Designing a minibinder against a bacterial DUF718 domain-containing protein

This site posed a mixed chemical problem. Along a helical stretch of the target, small nonpolar side chains lay between two acids, an arginine and a histidine, so a binder had to cover a shallow greasy patch while accommodating the polar groups around it. The target was a bacterial DUF718 domain-containing protein, and the binder was a 64-residue miniprotein. All structures and effects on binding described here came from computation, not experiment.

Target sequence: MTAFNAVRFHVKPGQNQAFIAAHQRVDRDWPGLRHVNMIQTGEQTFCIIGEWDSMEDLAAARPHMIATLDTFRDMLEGDTDPVSGPVVLQLK

Starting binder: MTPEELVERIRRDMGELLQFFAAKGKPVPRKYVPNIKKLYPDMTDEQLIAAMDAELARLRAEAQ

Here is the predicted structure of the unmutated complex.
């Protein structure tokens, strides 16, 4: 069963483009990663959403995702509270 | 770093993954090792596998 993770970000004023560019440079050659998209949810807020082949693949990548996040922390306000889980209902 | 220090780092960083495979009674699949190695660039594959296997054994023993 596929799995998803989502992380919400509040970016410091003036840092939006640097934040986007920093994410573009990340090497995401993690087993089982299908798609990763970043959406803008407000003027300074973003959400990155990942789709994975399995929860195991997501769990194996989590330390790498945390290390990646640590490289961006100076651009962020506050902490993030990431969520993840297996797909329990696929509607489309 | 010492083998004990490596196991403590792995427990901290990959506990979720190790819990999945301890529950299954299986080692961590080798497909994950190349990326795990990036987190511990000074360690050989054998050192990383040994540390993960040690933590799996500890988790299995605690479950009994």

Each round modified the best design so far, initially the starting binder, and was compared with it. Replacements were always in the binder.

The first round tried Leu17→Trp in helix 1, where the leucine rested on target Ala59 and Ala60. This replacement tended to worsen predicted binding. No reliable bound arrangement emerged, perhaps because an indole was too bulky for a spot so close to the target's helix.

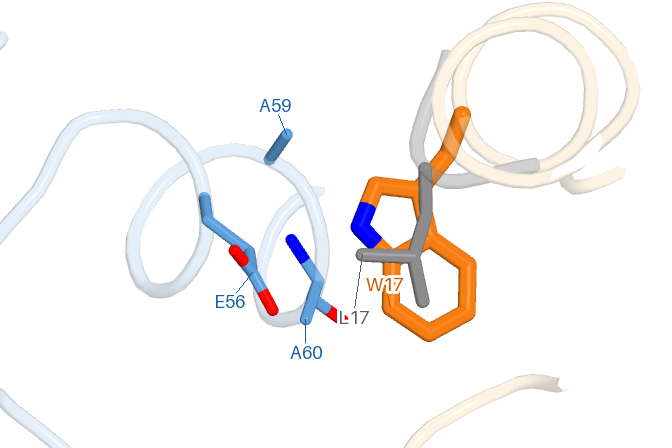
Leu17→Trp near target Glu56, Ala59 and Ala60, with the old side chain gray, the new one orange and target residues blue. Each close-up shows one of several predicted models, with close polar atoms joined by dashes; the text counts only contacts that most of the models share.

Next came Asn35→Arg in helix 2. The asparagine lay against target His64 and hydrogen-bonded to it and to the backbone of target Asp29. The computed result was a loss relative to the starting binder. The variant's placement was uncertain, though a long, charged arginine may have struggled to reproduce those short-range bonds.

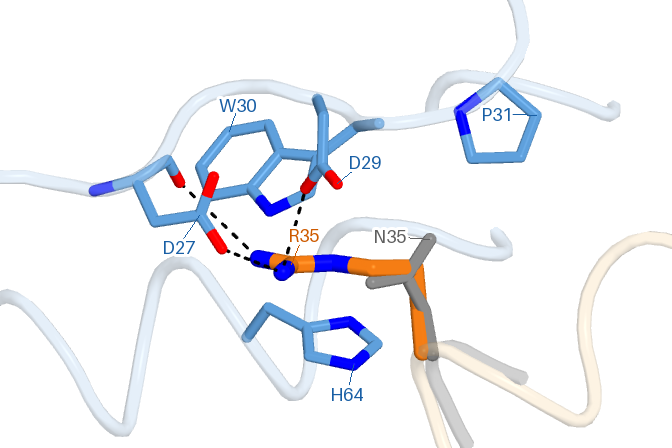
Asn35→Arg near target Asp29, Trp30, Pro31 and His64.

Round three combined Lys31→Glu and Leu39→Ala in helix 2. The lysine formed a salt bridge with target Asp57, and the leucine covered target Pro63 and His64. Afterwards, the binder was predicted to hold on more loosely, and it had no convincing pose. Either the reversed charge or the lost nonpolar surface could have been responsible.

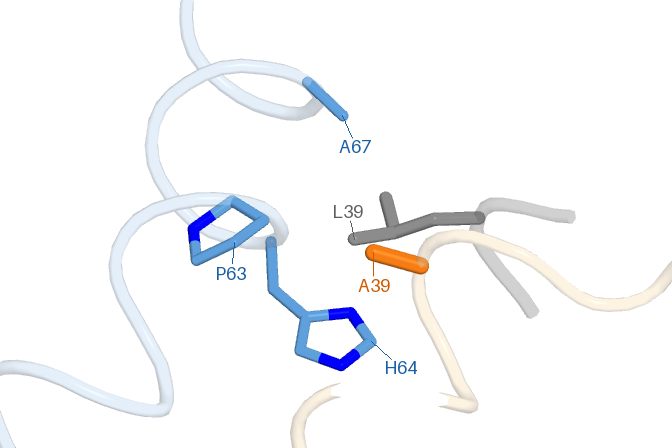
Leu39→Ala near target Pro63, His64 and Ala67.

Round four tried Phe20→Ile in helix 1, where the ring lay across target Met55, Glu56 and Ala59. The predicted effect was strongly favorable, and this became the best design so far. Isoleucine touched only Glu56, while binder Lys24 now also packed against that glutamate. The smaller side chain may have let the helix settle more comfortably, despite covering less of the target.

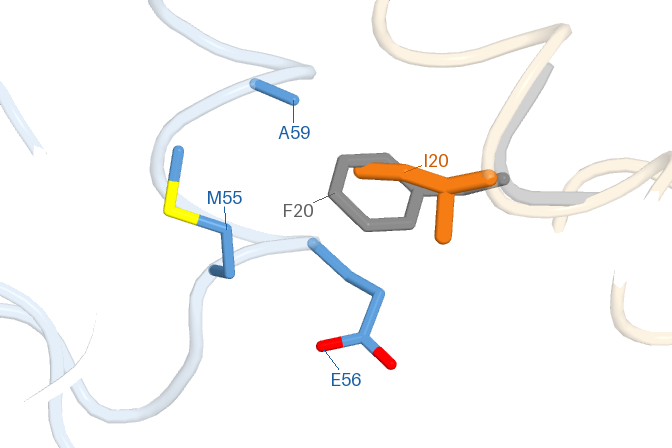
Phe20→Ile near target Met55, Glu56 and Ala59.

Leu39→Lys followed, at the position covering target Pro63 and His64. Modelled binding was much worse, and no dependable complex was found. A charged amine was probably a poor substitute for a branched hydrocarbon against the proline ring.

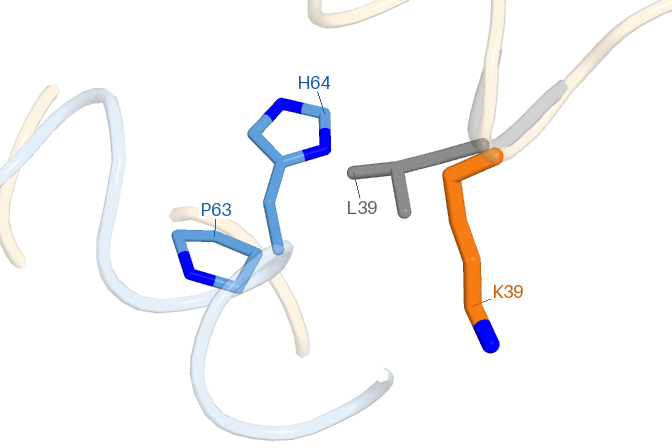
Leu39→Lys, laid onto the earlier design's pose, near target Pro63 and His64.

Round six paired Glu16→Phe with Tyr32→His. The glutamate touched target Ala59 and formed a salt bridge with Arg62. The tyrosine, in helix 2, lay on target Pro31, Asp57 and Ala60 and hydrogen-bonded to Asp57. The predicted result was a large loss, with no trustworthy pose. Both polar links were put at risk together, so neither replacement could be singled out.

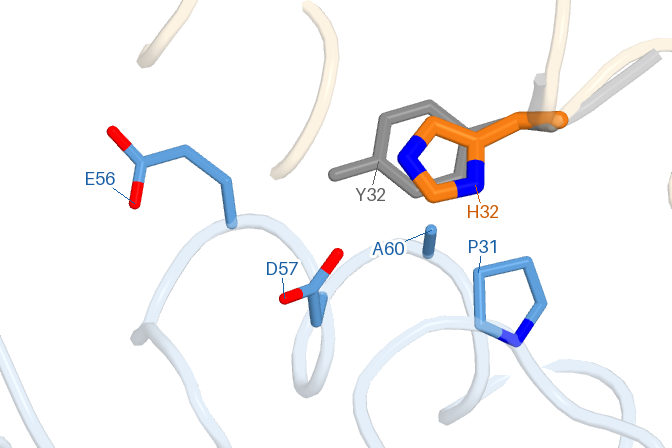
Tyr32→His, laid onto the earlier design's pose, near target Pro31, Asp57 and Ala60.

Round seven made Lys31→His, at the lysine paired with target Asp57. The binder was expected to grip more loosely than the best design so far. Histidine leaned on target Pro31 and made no salt bridge, suggesting that a shorter, mostly neutral side chain served this acid less well.

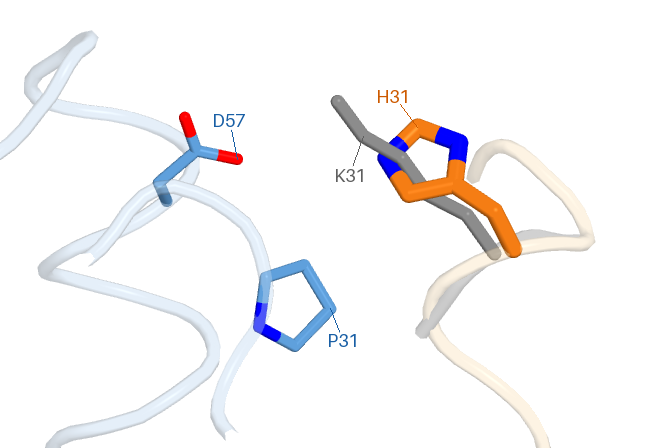
Binder Lys31→His near target Pro31 and Asp57.

Round eight combined Asp13→Glu and Phe21→Tyr in helix 1. The aspartate only grazed target Pro63, and the phenylalanine rested on target Glu56. The computed effect was favorable, and both were carried forward. Glu13 reached target Pro63 and Ile66, plausibly through its extra methylene, while Tyr21 stayed on Glu56. Binder Asn35 gained contact with target Pro31 and binder Lys38 with target His64, although binder Lys31 lost its salt bridge. The credit could not be divided between the replacements.

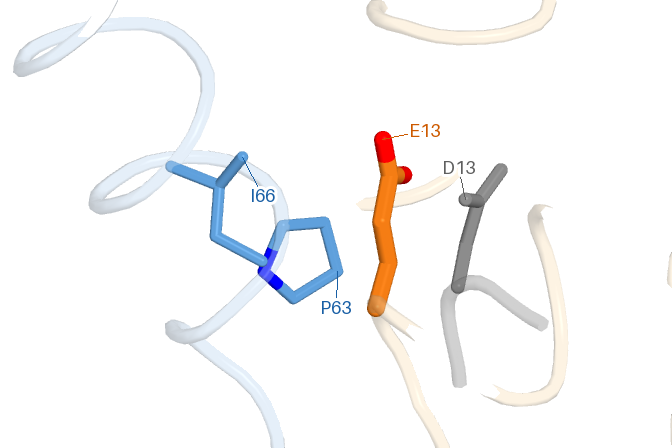
Asp13→Glu near target Pro63 and Ile66.

Then came Asn35→Tyr, where the asparagine touched target Pro31 and His64, with a backbone hydrogen bond to the latter. This tended to leave predicted binding alone and was not kept. The ring added contacts with target Trp30, Ala60 and Ala61, and binder Glu16 gained a hydrogen bond to target Ser84. However, binder Tyr32 left target Pro31 and binder Lys38 left His64, so gains and losses may have cancelled.

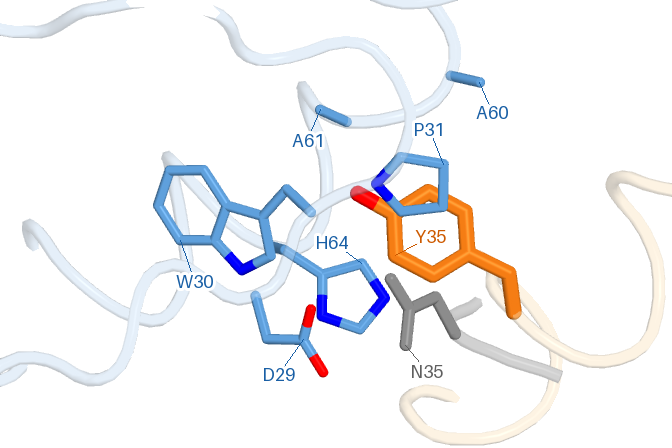
Asn35→Tyr near target Trp30, Pro31, Ala60, Ala61 and His64.

Round ten examined Lys38→His in helix 2, where the lysine lay along target His64. The computed result was a large loss, and the binder could not be placed reliably. A rigid ring may have fitted poorly where a flexible chain had lain, though that contact hardly explained the size of the effect.

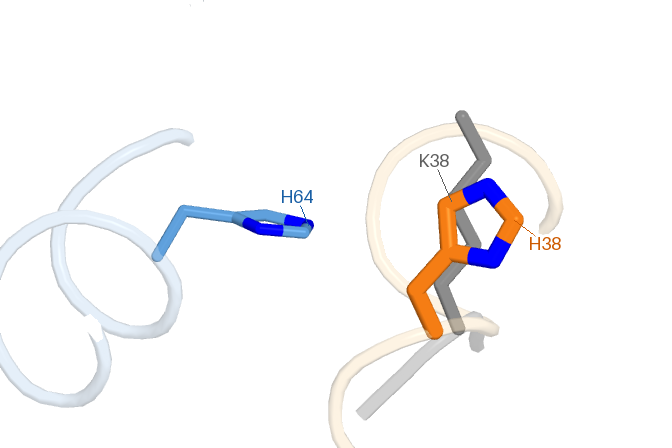
Lys38→His, laid onto the earlier design's pose, near target His64.

Round eleven joined Arg12→Gln and Glu16→Ser in helix 1. The arginine just brushed target Ile66, while the glutamate touched target Ala59 and paired with Arg62. The variant was predicted to hold about as tightly as the best design so far and was set aside. Gln12 made no lasting contact, and Ser16 only skimmed Ala59. Binder Glu13 left Pro63 and Ile66 and took over the salt bridge to Arg62, which may have compensated.

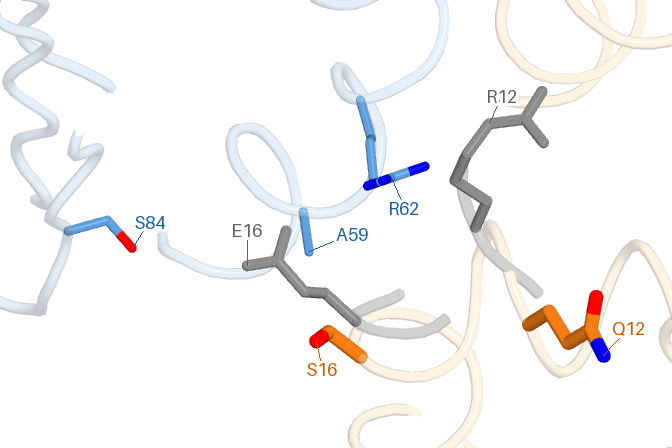
Arg12→Gln and Glu16→Ser near target Ala59, Arg62 and Ser84.

Round twelve tried Glu13→Val, where the glutamate lay on target Pro63 and Ile66. The predicted effect was favorable, making this the best design so far. Valine kept both contacts and added a backbone hydrogen bond with target Arg62. Binder Met14 gained target Ala60 and Pro63, and binder Leu17 gained Glu56, while binder Asn35 and Leu39 gave up some contacts. A compact hydrocarbon probably suited this nonpolar patch better than a carboxylate.

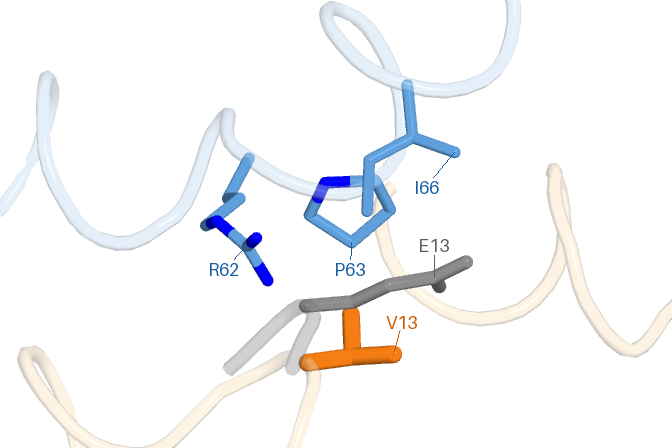
Glu13→Val near target Arg62, Pro63 and Ile66.

Next were Arg12→Gln and Lys24→Glu, both in helix 1. By then the arginine had a backbone hydrogen bond with target Arg62, and the lysine both packed and formed a salt bridge with target Glu56. Together they made predicted binding much worse. Gln12 had no stable contact, and Glu24 placed a negative charge beside Glu56. Repulsion seemed the likelier cause, since Gln12 had been tolerated in an earlier pair, but it was not isolated.

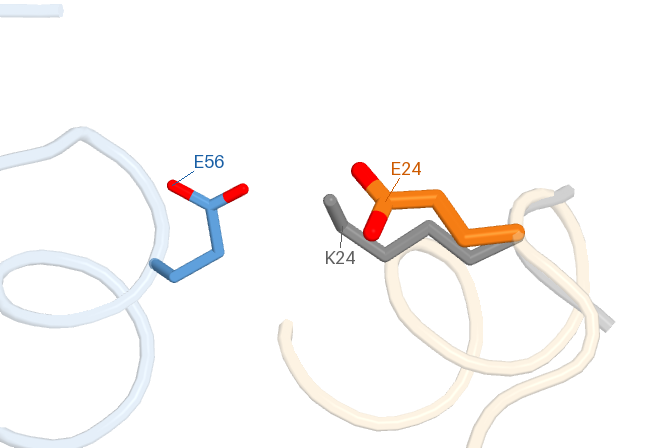
Lys24→Glu near target Glu56.

Round fourteen tested Lys31→Glu alone, the lysine having regained its salt bridge with target Asp57. The computed result was a large loss. The glutamate found no steady partner, and binder Met14, Leu17 and Lys24 lost some packing, despite new contacts elsewhere. As with histidine, the result suggested that this position benefited from a positive charge facing Asp57.

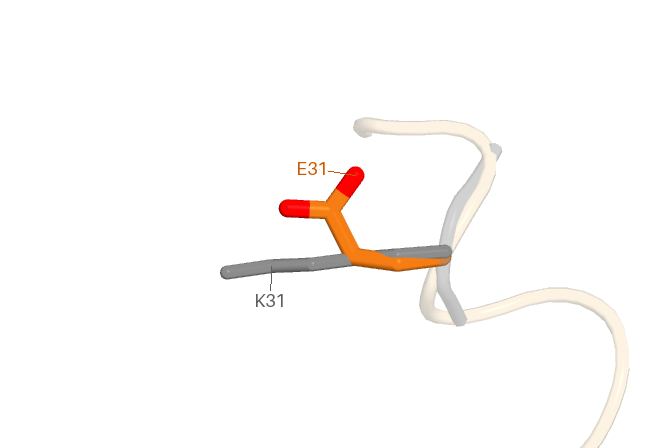
Lys31→Glu, with the old binder laid onto the new pose and no target residue close enough to be drawn.

Round fifteen combined Glu16→Arg and Tyr32→Phe. The glutamate touched target Ala59, and the tyrosine covered target Pro31, Asp57 and Ala60 while hydrogen-bonding to Asp57. The binder was predicted to hold far more loosely. Arg16 reached target Met55 and hydrogen-bonded to Ser84, but Phe32 retained only Ala60. Losing the hydroxyl plausibly mattered, although the arginine could also have contributed.

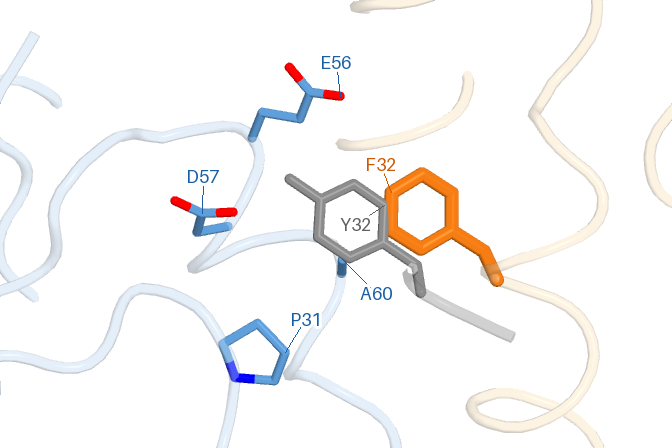
Tyr32→Phe near target Pro31, Asp57 and Ala60.

Round sixteen paired Glu16→Ser with Lys31→Gly, replacing the residues that met target Ala59 and Asp57, respectively. The modelled effect was strongly unfavorable. Serine scarcely reached Ala59, glycine made no lasting contact, and binder Tyr32 shifted its hydrogen bond from Asp57 to target Glu56. Asp57 thus lost both polar partners, and glycine may also have loosened helix 2, though the serine could not be ruled out.

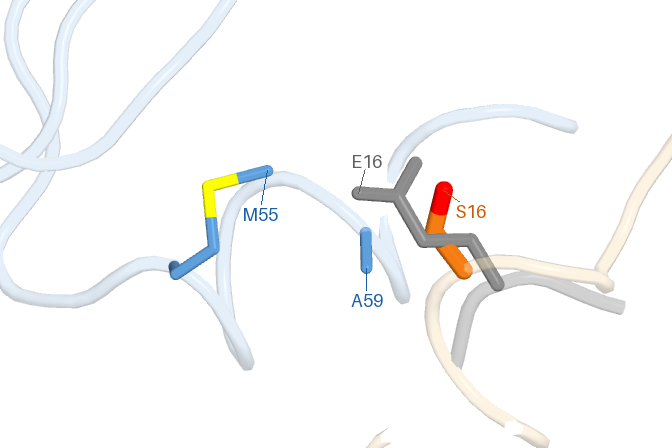
Glu16→Ser near target Met55 and Ala59.

Then came Asn35→Gln and Ile36→Leu in helix 2. The asparagine lay on target His64 and hydrogen-bonded to it and to the backbone of Ala60, while the isoleucine grazed target Pro63. The pair greatly worsened predicted binding. Gln35 still bonded to both partners and Leu36 just brushed His64, but binder Val13 lost target Ile66, and binder Met14 lost Ala60 and Pro63. The new shapes may have disturbed the seating of helix 1.

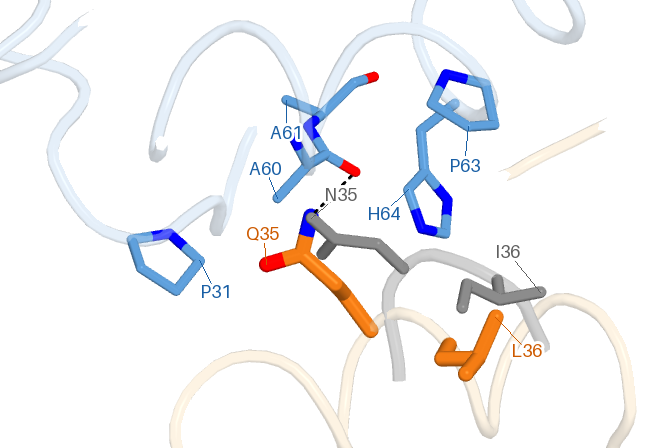
Asn35→Gln and Ile36→Leu near target Ala60, Pro63 and His64.

Round eighteen examined Ile36→Val with Leu39→Asn. The isoleucine only skimmed target Pro63, whereas the leucine now covered target Pro63, Ile66 and Ala67. The computed result was a large loss, with no credible bound arrangement. A polar amide on that nonpolar patch was the obvious suspect, but trimming residue 36 could also have altered the binder's own packing.

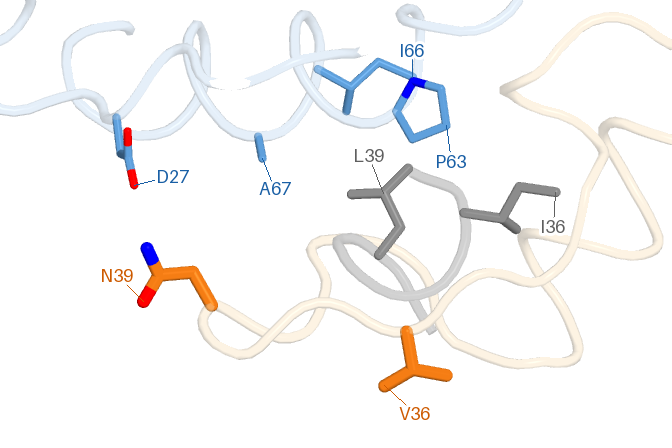
Leu39→Asn and Ile36→Val, laid onto the earlier design's pose, near target Pro63, Ile66 and Ala67.

Round nineteen tried Leu39→Phe on the same patch of target Pro63, Ile66 and Ala67. The binder was expected to hold much more loosely. The ring kept Pro63 and Ala67 but traded Ile66 for target His64, while binder Val13 lost Ile66 and binder Lys38 lost Ala67. Shape apparently mattered here as well as nonpolar character.

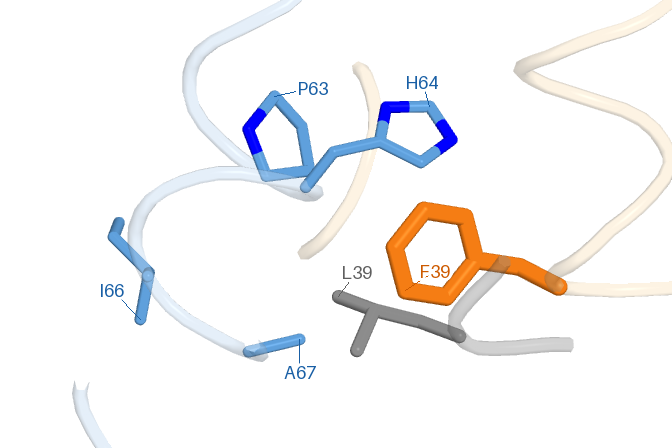
Leu39→Phe near target Pro63, His64, Ile66 and Ala67.

The best design overall was the one from round twelve, carrying Phe20→Ile, Phe21→Tyr and Asp13→Val (by way of glutamate). It had a confidently modelled interface and was predicted to bind far better than the starting binder.

Final binder: MTPEELVERIRRVMGELLQIYAAKGKPVPRKYVPNIKKLYPDMTDEQLIAAMDAELARLRAEAQ

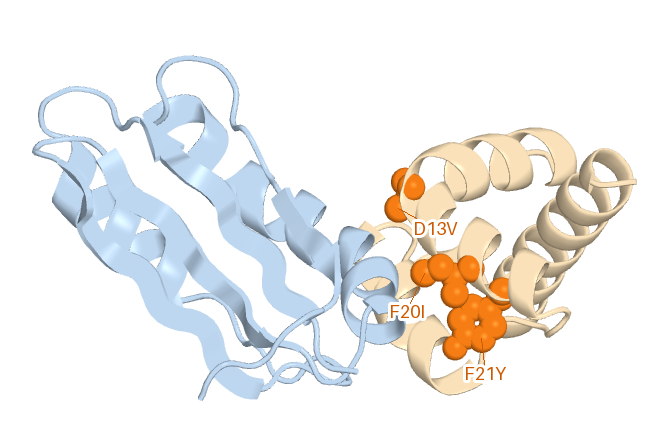
The whole final complex, with the target pale blue, the binder pale orange and side chains that differ from the start as orange spheres.

The predictions favored modest, aliphatic side chains along the target's helix: binder Val13 and Leu39 on target Pro63 and Ile66, Leu17 on the Ala59 and Ala60 patch, and Ile20 beside Glu56. Around these, they favored binder Lys24 facing target Glu56 and binder Lys31 and Tyr32 facing target Asp57, although positions 24 and 32 were changed only in pairs. Beside target His64, they favored lysine at binder position 38 and asparagine, or equally tyrosine, at 35. They argued against acids opposite the target's acids, large rings at binder positions 17, 20 and 39, a charged or polar residue at 39, arginine at 35 and histidine at 31 or 38.